# A minibinder for a PemK/MazF family toxin

The target was a bacterial type II toxin-antitoxin system toxin of the PemK/MazF family.

Target sequence: MYNQREIVLVPFPYSDLTSVKRRPVVILSNNRFNENRKDLVVAAITSKEFTDEYSVIITNNELEYGILPEPSVIKISKLFTIHKSKVVKKFSILNHSSFEEVTKKLRLLFENG

Starting binder sequence: SLKEERRESMQAIAEYLKERYESAVEESPEAAKHARKKIRSFMKEFEDNGVSKKMLDELRAVL

The predicted pose of the binder on its target:
């Protein structure tokens, strides 16, 4: 079972032909969606290098459980779906307050304007 | 169990850091150095939390 706010490793499409590169993503889709479908809606997580108004900075302080090996950024605009069978492993889980910031920035991204 | 979940999370982190190192080598010597330092900082936690011998050997080989 995969839950909202969980950070998981997934294969990420790269031009590299020889290996599947794995990247952390945060599960955005709520548990009702996740329970009834084969897909998850996720946002990409990258190392902290470039941030903007559609990014959320996360460190270990923003986790309810687990570890991030380095300060990272949730890229709110890098949304995609992934089939549950592609999830390699659960990494950690984002705390509620940080996830509220994620949802606020999602709303900001999709506002008319 | 929590112990089993921690082992699996540490295994995943170890694999992730190895992939980051491989990408960093292609970027620059400075990126590779930074990636090795990150791996080194986690080695004790990996060892203490049951990361596989195969993965530990792979990580040691790049240090």

All structures and effects on binding described here are a computer model's plausible guesses, and none was measured.

## The start of the first helix

Consider a first step that swapped the binder's glutamate 5 to lysine, which was predicted to improve binding greatly. The starting design had no reliable placement on the target, whereas Lys5, early in the first helix, lay against the target's Tyr65. That tyrosine belongs to a loop running from Glu64 to Glu70, so shedding a negative charge near these acidic residues may have helped. The variant became the baseline, the design on which further swaps were built and against which they were judged.

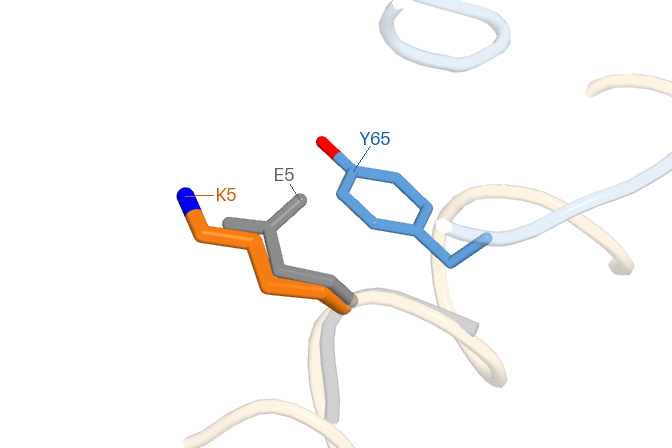
Glutamate 5 to lysine beside the target's Tyr65, with the old binder overlaid on the new pose, the old side chain gray, the new one orange and target residues blue. Each close-up shows one of several predicted models, with close polar atoms joined by dashes; some don't hold up in repeat predictions, and the text doesn't count them.

The next step combined leucine 2 to phenylalanine, lysine 5 to arginine and phenylalanine 46 to leucine, and predicted binding went down sharply. The binder's Leu2 and Lys5 had rested on the target's Tyr65, while Phe46 in the second helix had grazed the target's Ile67. Afterward the binder could not be placed with confidence. Bulkier groups may have crowded the tyrosine, but no single swap could be blamed.

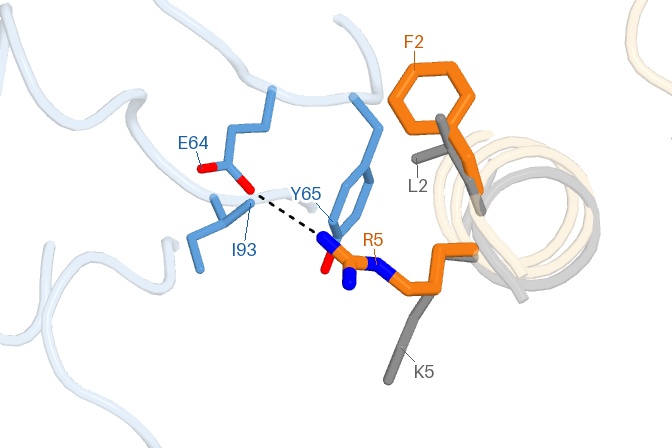
Leucine 2 to phenylalanine and lysine 5 to arginine, with the target's Glu64, Tyr65 and Ile93.

For the binder carrying arginine 6 to threonine, modelled association with the target was favored over the baseline. Both side chains only brushed the target's Tyr65. The visible gain came in the second helix, where the binder's Lys38 formed a salt bridge with the target's Glu70. Removing a long, charged side chain may have let the binder settle differently along the loop. Thr6 joined Lys5 in the baseline.

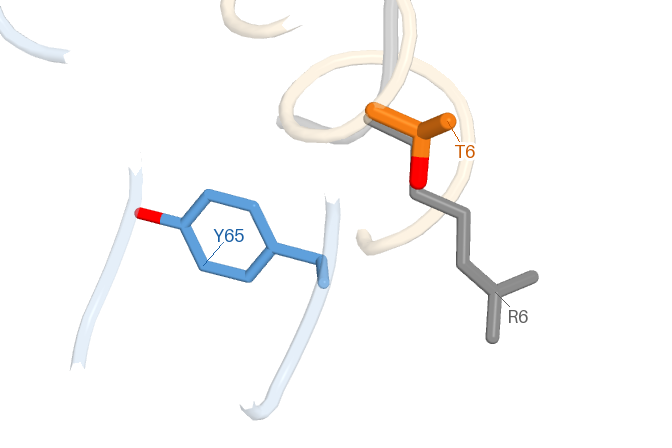
Arginine 6 to threonine, near the target's Tyr65.

## The middle of the first helix

The combined effect of lysine 5 to glutamate, isoleucine 13 to leucine and glutamate 27 to tyrosine on predicted binding was strongly detrimental. Glu5 still met the target's Tyr65, and Leu13 kept the hydrophobic contacts with the target's Ile67, Pro69 and Phe91. Tyr27 lost a faint touch on the target's Thr18. Elsewhere, the binder's Glu45 came to rest on the target's Ile67, and its Glu15 stopped packing against the target's Lys89. These shifts explained little, although undoing the first step's swap was a plausible contributor.

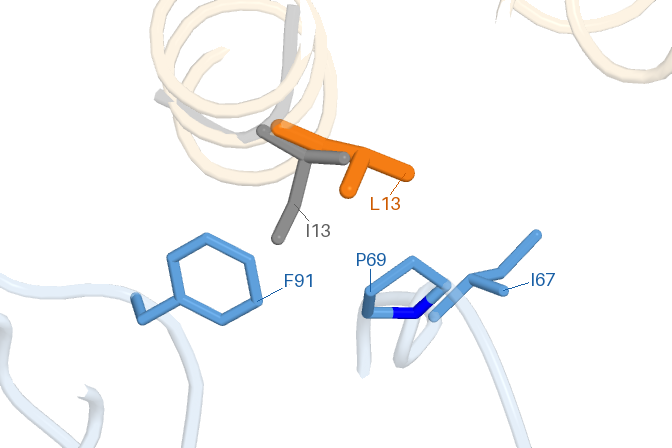
Isoleucine 13 to leucine, with the target's Ile67, Pro69 and Phe91.

For the variant with alanine 12 to glutamine, glutamate 15 to tryptophan and glutamate 19 to tyrosine, the interface was computed to bind far worse. The binder's Ala12 had fitted against the target's Lys89 and Phe91, while its Glu15 and Glu19 had formed salt bridges with the target's Lys89 and Arg22, respectively. No dependable pose remained. The swaps added bulk at a close contact and removed acids facing basic strands, and either change could have been costly.

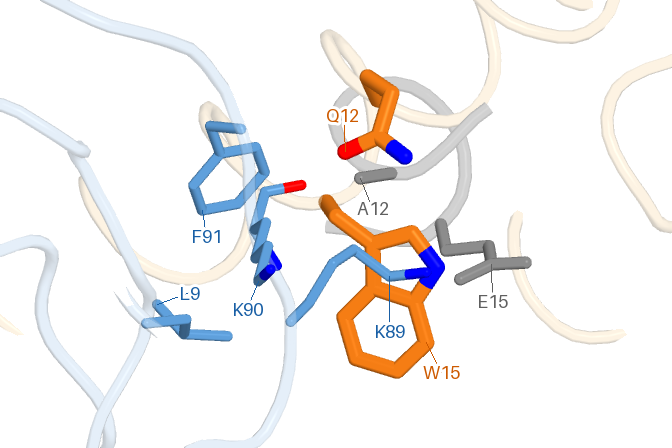
Alanine 12 to glutamine and glutamate 15 to tryptophan, with the target's Leu9, Lys89, Lys90 and Phe91.

Following isoleucine 13 to valine alone, predicted affinity decreased relative to the baseline. Val13 still reached the target's Ile67, Pro69 and Phe91, but the binder's Glu15 no longer lay against the target's Lys89. Valine is one carbon smaller than isoleucine and, with these neighbors, may have filled the hydrophobic patch less snugly.

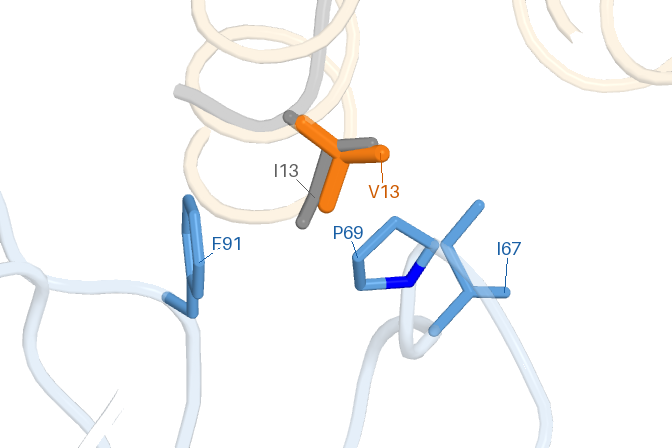
Isoleucine 13 to valine, with the target's Ile67, Pro69 and Phe91.

Consider next threonine 6 to isoleucine, isoleucine 13 to valine and valine 62 to isoleucine, which together worsened predicted binding markedly. Ile6 skimmed the target's Tyr65 as threonine had, and position 62, in the third helix, stayed off the interface. Val13 now held only the target's Ile67, having let go of Pro69 and Phe91. This thinner central packing probably contributed to the decline.

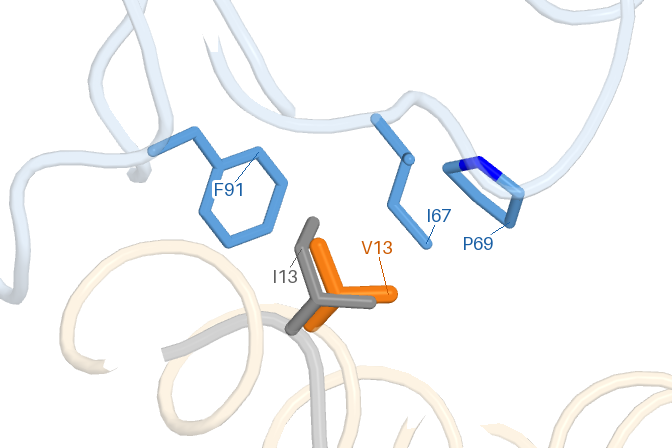
Isoleucine 13 to valine in the combined variant, with the target's Ile67, Pro69 and Phe91.

With isoleucine 13 to phenylalanine, glutamate 19 to glutamine and lysine 38 to tyrosine, expected binding fell steeply. The model no longer settled on a pose. An aromatic ring may have been too large for the space that Ile13 had occupied. The step also removed the charges that had paired the binder's Glu19 with the target's Arg22 and the binder's Lys38 with the target's Glu70, so the cause remained ambiguous.

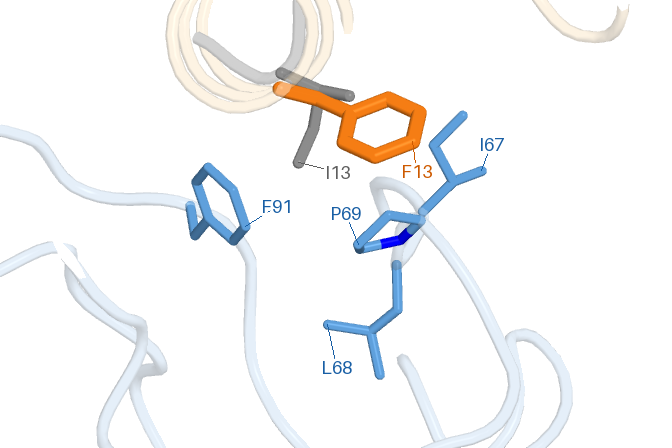
Isoleucine 13 to phenylalanine, with the target's Ile67, Leu68, Pro69 and Phe91.

## Both helices along the target's loop

For the binder carrying only lysine 38 to leucine, predicted association was heavily disfavored relative to the baseline. From the second helix, Lys38 had donated a hydrogen bond to the backbone of the target's Pro69 and formed a salt bridge with the target's Glu70. Leucine can do neither, and the variant lacked a credible placement. This isolated swap suggested that the lysine's amino group anchored the helix to the loop.

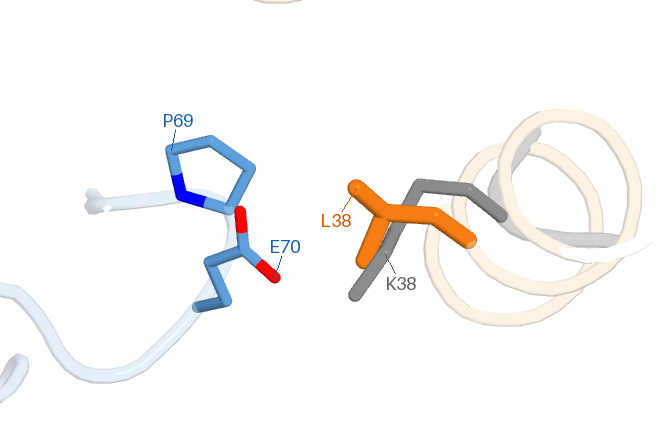
Lysine 38 to leucine, with the target's Pro69 and Glu70.

The joint effect of methionine 10 to histidine, isoleucine 13 to valine and arginine 20 to glutamate on computed binding was favorable. Met10 had lain on the target's Ile67, and His10 covered Gly66 as well. Val13 added the target's Leu68 to the hydrophobic partners of isoleucine. Position 20 traded a salt bridge with the target's Glu70 for one with the target's Arg22.

Elsewhere in the binder, Ser9 gained packing on the target's Gly66 and a hydrogen bond to the backbone of Ile67, and Glu45 also met that isoleucine. The binder's Glu15 and Leu17 lost their packing on the target's Lys89 and Pro69, respectively. The first helix seemed to have reseated along the loop. Since valine alone had lowered predicted affinity, its value evidently depended on its neighbors. All three swaps entered the baseline.

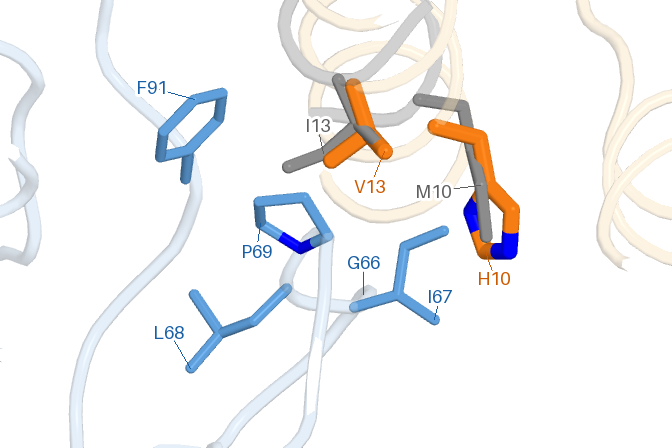
Isoleucine 13 to valine and methionine 10 to histidine, with the target's Gly66, Ile67, Leu68, Pro69 and Phe91.

For the variant with histidine 10 to isoleucine, glutamate 27 to proline and glutamate 45 to arginine, the interface was predicted to bind much worse. Ile10 kept the target's Ile67 but lost Gly66, and Arg45 rested on that isoleucine as glutamate had. Pro27 gave up a salt bridge with the target's Lys21 and, as proline often does, may have disturbed its helix. The binder's Ser9, Val13 and Glu20 also lost their respective contacts with the target's Gly66, Leu68 and Arg22, reversing much of the new fit.

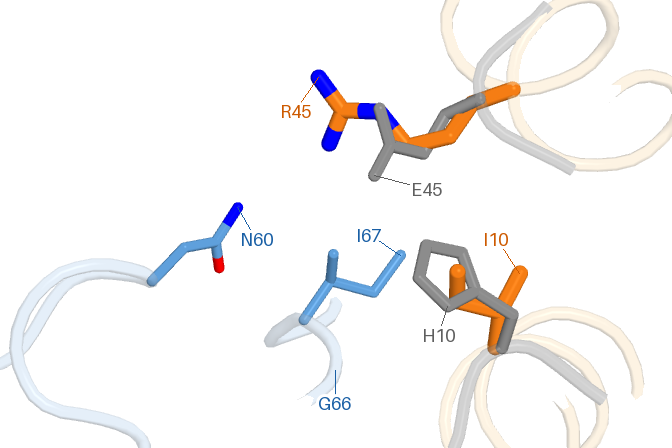
Histidine 10 to isoleucine and glutamate 45 to arginine, with the target's Asn60, Gly66 and Ile67.

Following leucine 2 to asparagine, valine 13 to leucine and glutamate 45 to valine, modelled affinity decreased substantially. Asn2 left the target's Tyr65, and Val45 scarcely reached the target's Ile67. Leu13 retained the target's Ile67 and Pro69 but lost Leu68 and Phe91, suggesting that shape mattered here as well as hydrophobicity. The binder's His10 also slipped off the target's Gly66, and its Glu20 parted from the target's Arg22.

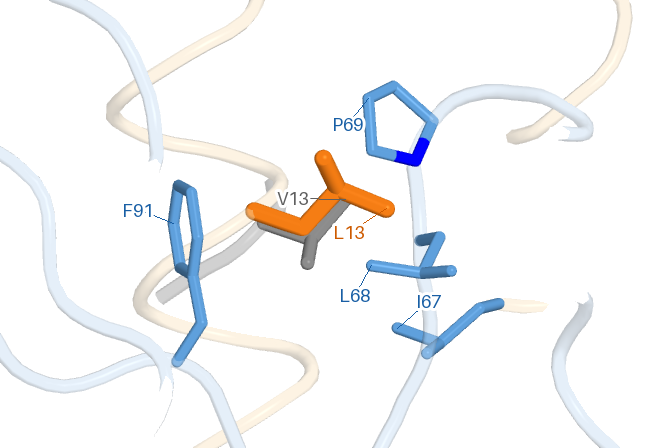
Valine 13 to leucine, with the target's Ile67, Leu68, Pro69 and Phe91.

Consider phenylalanine 42 to asparagine, which left predicted binding about the same. In the second helix, Phe42 had covered the target's Ile67 and Pro69, whereas Asn42 made a hydrogen bond to the backbone of that proline. The bond may have offset the missing ring, along with contacts lost between the binder's Ser9, Val13 and Glu19 and the target's Gly66, Leu68 and Lys89, respectively. The baseline kept Phe42.

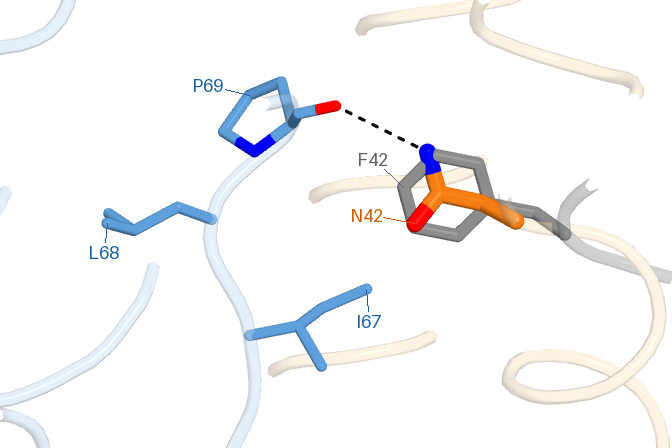
Phenylalanine 42 to asparagine, with the target's Ile67, Leu68 and Pro69.

## The second helix and the flanks of the interface

With histidine 34 to lysine, expected binding stayed put. Neither side chain at this second-helix position made lasting contact with the target, so the added charge presumably had little to act on. The swap was not carried forward.

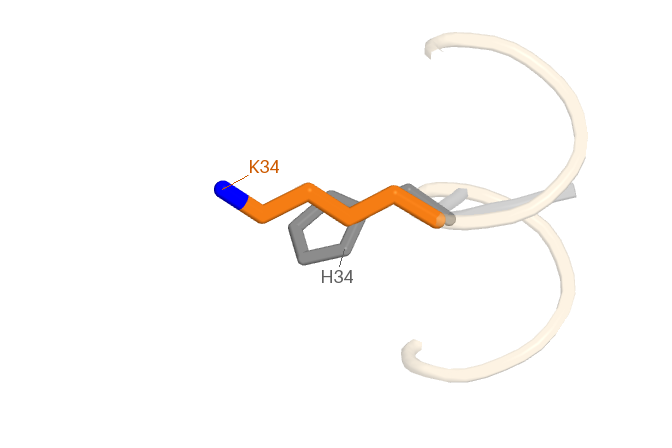
Histidine 34 to lysine, with no target residue near enough to show.

For the binder carrying glutamate 45 to glycine, computed association was disfavored relative to the baseline. Glu45 had leaned on the target's Ile67, probably through its methylene groups, and glycine offered no side chain to replace them. The binder's Phe42 also came off the target's Pro69, and its Glu20 lost the target's Arg22. Glycine tends to loosen helices, which might account for these wider changes.

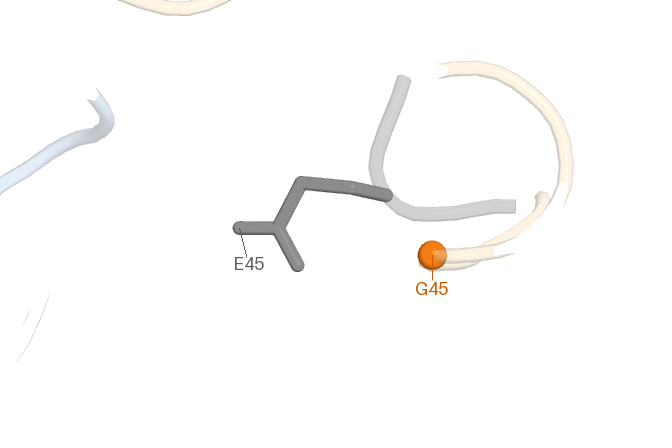
Glycine in place of glutamate 45, with the old binder overlaid on the new pose and no target residue near enough to show.

The effect of alanine 12 to isoleucine on predicted binding was severely detrimental. Ala12 had sat against the target's Phe91, and Ile12 reached Lys89 too. However, the binder's Ser9 and His10 both lost the target's Gly66, and its Val13 lost the target's Leu68. The larger side chain probably propped the first helix away from the loop, so a local gain cost contacts elsewhere.

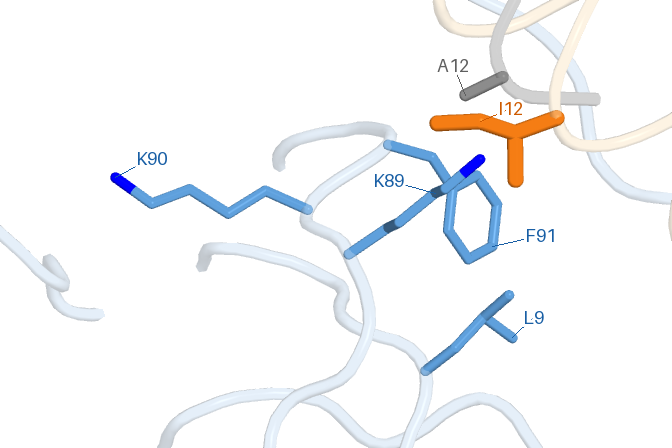
Alanine 12 to isoleucine, with the target's Leu9, Lys89, Lys90 and Phe91.

For the variant with threonine 6 to lysine, histidine 10 to methionine and alanine 12 to serine, the modelled interface bound far worse. Lys6, like threonine, only grazed the target's Tyr65 and Gly66, while Met10 held the target's Ile67 without reaching Gly66. Ser12 kept the target's Phe91, adding contact with Lys89 and a hydrogen bond to the backbone of Lys90. Yet the binder's Ser9 lost both the target's Gly66 and its bond to the Ile67 backbone, and Val13 left the target's Leu68. Again, gains on the strand accompanied losses on the loop, although no swap was isolated.

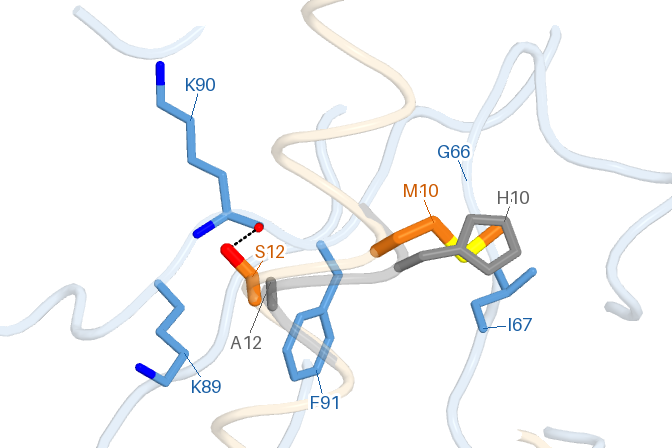
Alanine 12 to serine and histidine 10 to methionine, with the target's Gly66, Ile67, Lys89, Lys90 and Phe91.

Following lysine 33 to glutamate, predicted affinity was maintained. This second-helix position had no persistent target partner before or after, which probably explained why even a charge reversal mattered little. The baseline retained Lys33.

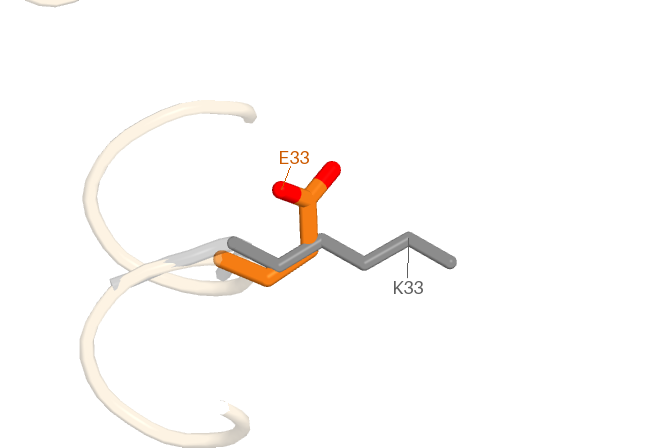
Lysine 33 to glutamate, with no target residue near enough to show.

Consider lysine 5 to asparagine, which left computed binding essentially unchanged. Asn5 lay against the target's Tyr65 just as lysine had. A positive charge was therefore apparently unnecessary in this background, and the first step may have helped chiefly by removing glutamate. Lys5 stayed in the baseline.

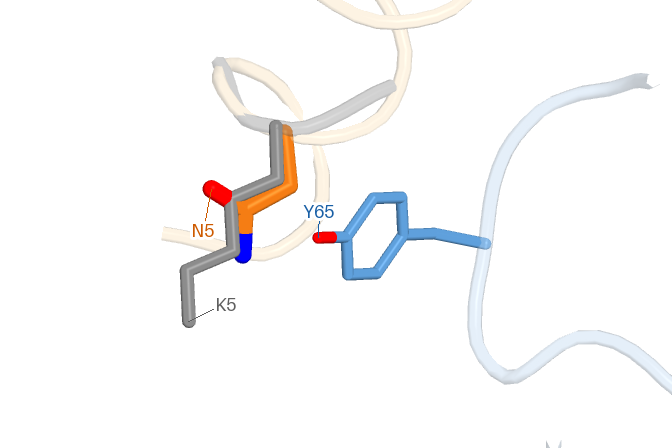
Lysine 5 to asparagine, beside the target's Tyr65.

## The interface as a whole

The best design overall carried Lys5, Thr6, His10, Val13 and Glu20. It had a confidently modelled interface and was predicted to bind far better than the starting design.

Final binder sequence: SLKEKTRESHQAVAEYLKEEYESAVEESPEAAKHARKKIRSFMKEFEDNGVSKKMLDELRAVL

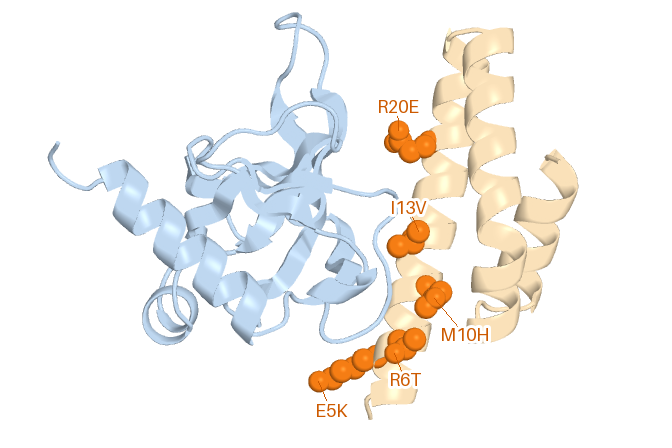
The whole final complex, with the target pale blue, the binder pale orange and the side chains that differ from the start as orange spheres.

The predictions favored a first helix seated closely along the target's loop. The binder's Leu2 and a non-acidic residue at position 5, lysine or asparagine, covered the target's Tyr65, with threonine preferred to arginine at position 6. The binder's Ser9 hydrogen-bonded to the backbones of the target's Ile67 and Phe91, and its Tyr16 lay across the target's Leu9, Pro69, Lys89 and Phe91, although neither was varied. Position 12 suited a small alanine. Position 13 suited a branched aliphatic residue: isoleucine at first, and valine when accompanied by His10 and Glu20.

Around this center, the predictions favored complementary charges. The binder's glutamates 15, 19, 20 and 27 faced the basic patch formed by the target's Lys21, Arg22 and Lys89, while the binder's Lys38 held the target's Pro69 backbone and Glu70. In the second helix, position 42 accepted either an aromatic ring or a hydrogen-bonding amide, and positions 33 and 34 tolerated the charge changes tried. The choices to avoid, by these predictions, were glutamate at position 5, bulk at position 12, a nonpolar replacement for Lys38 and glycine at position 45, along with added contacts on the target's strand that came at the expense of its loop.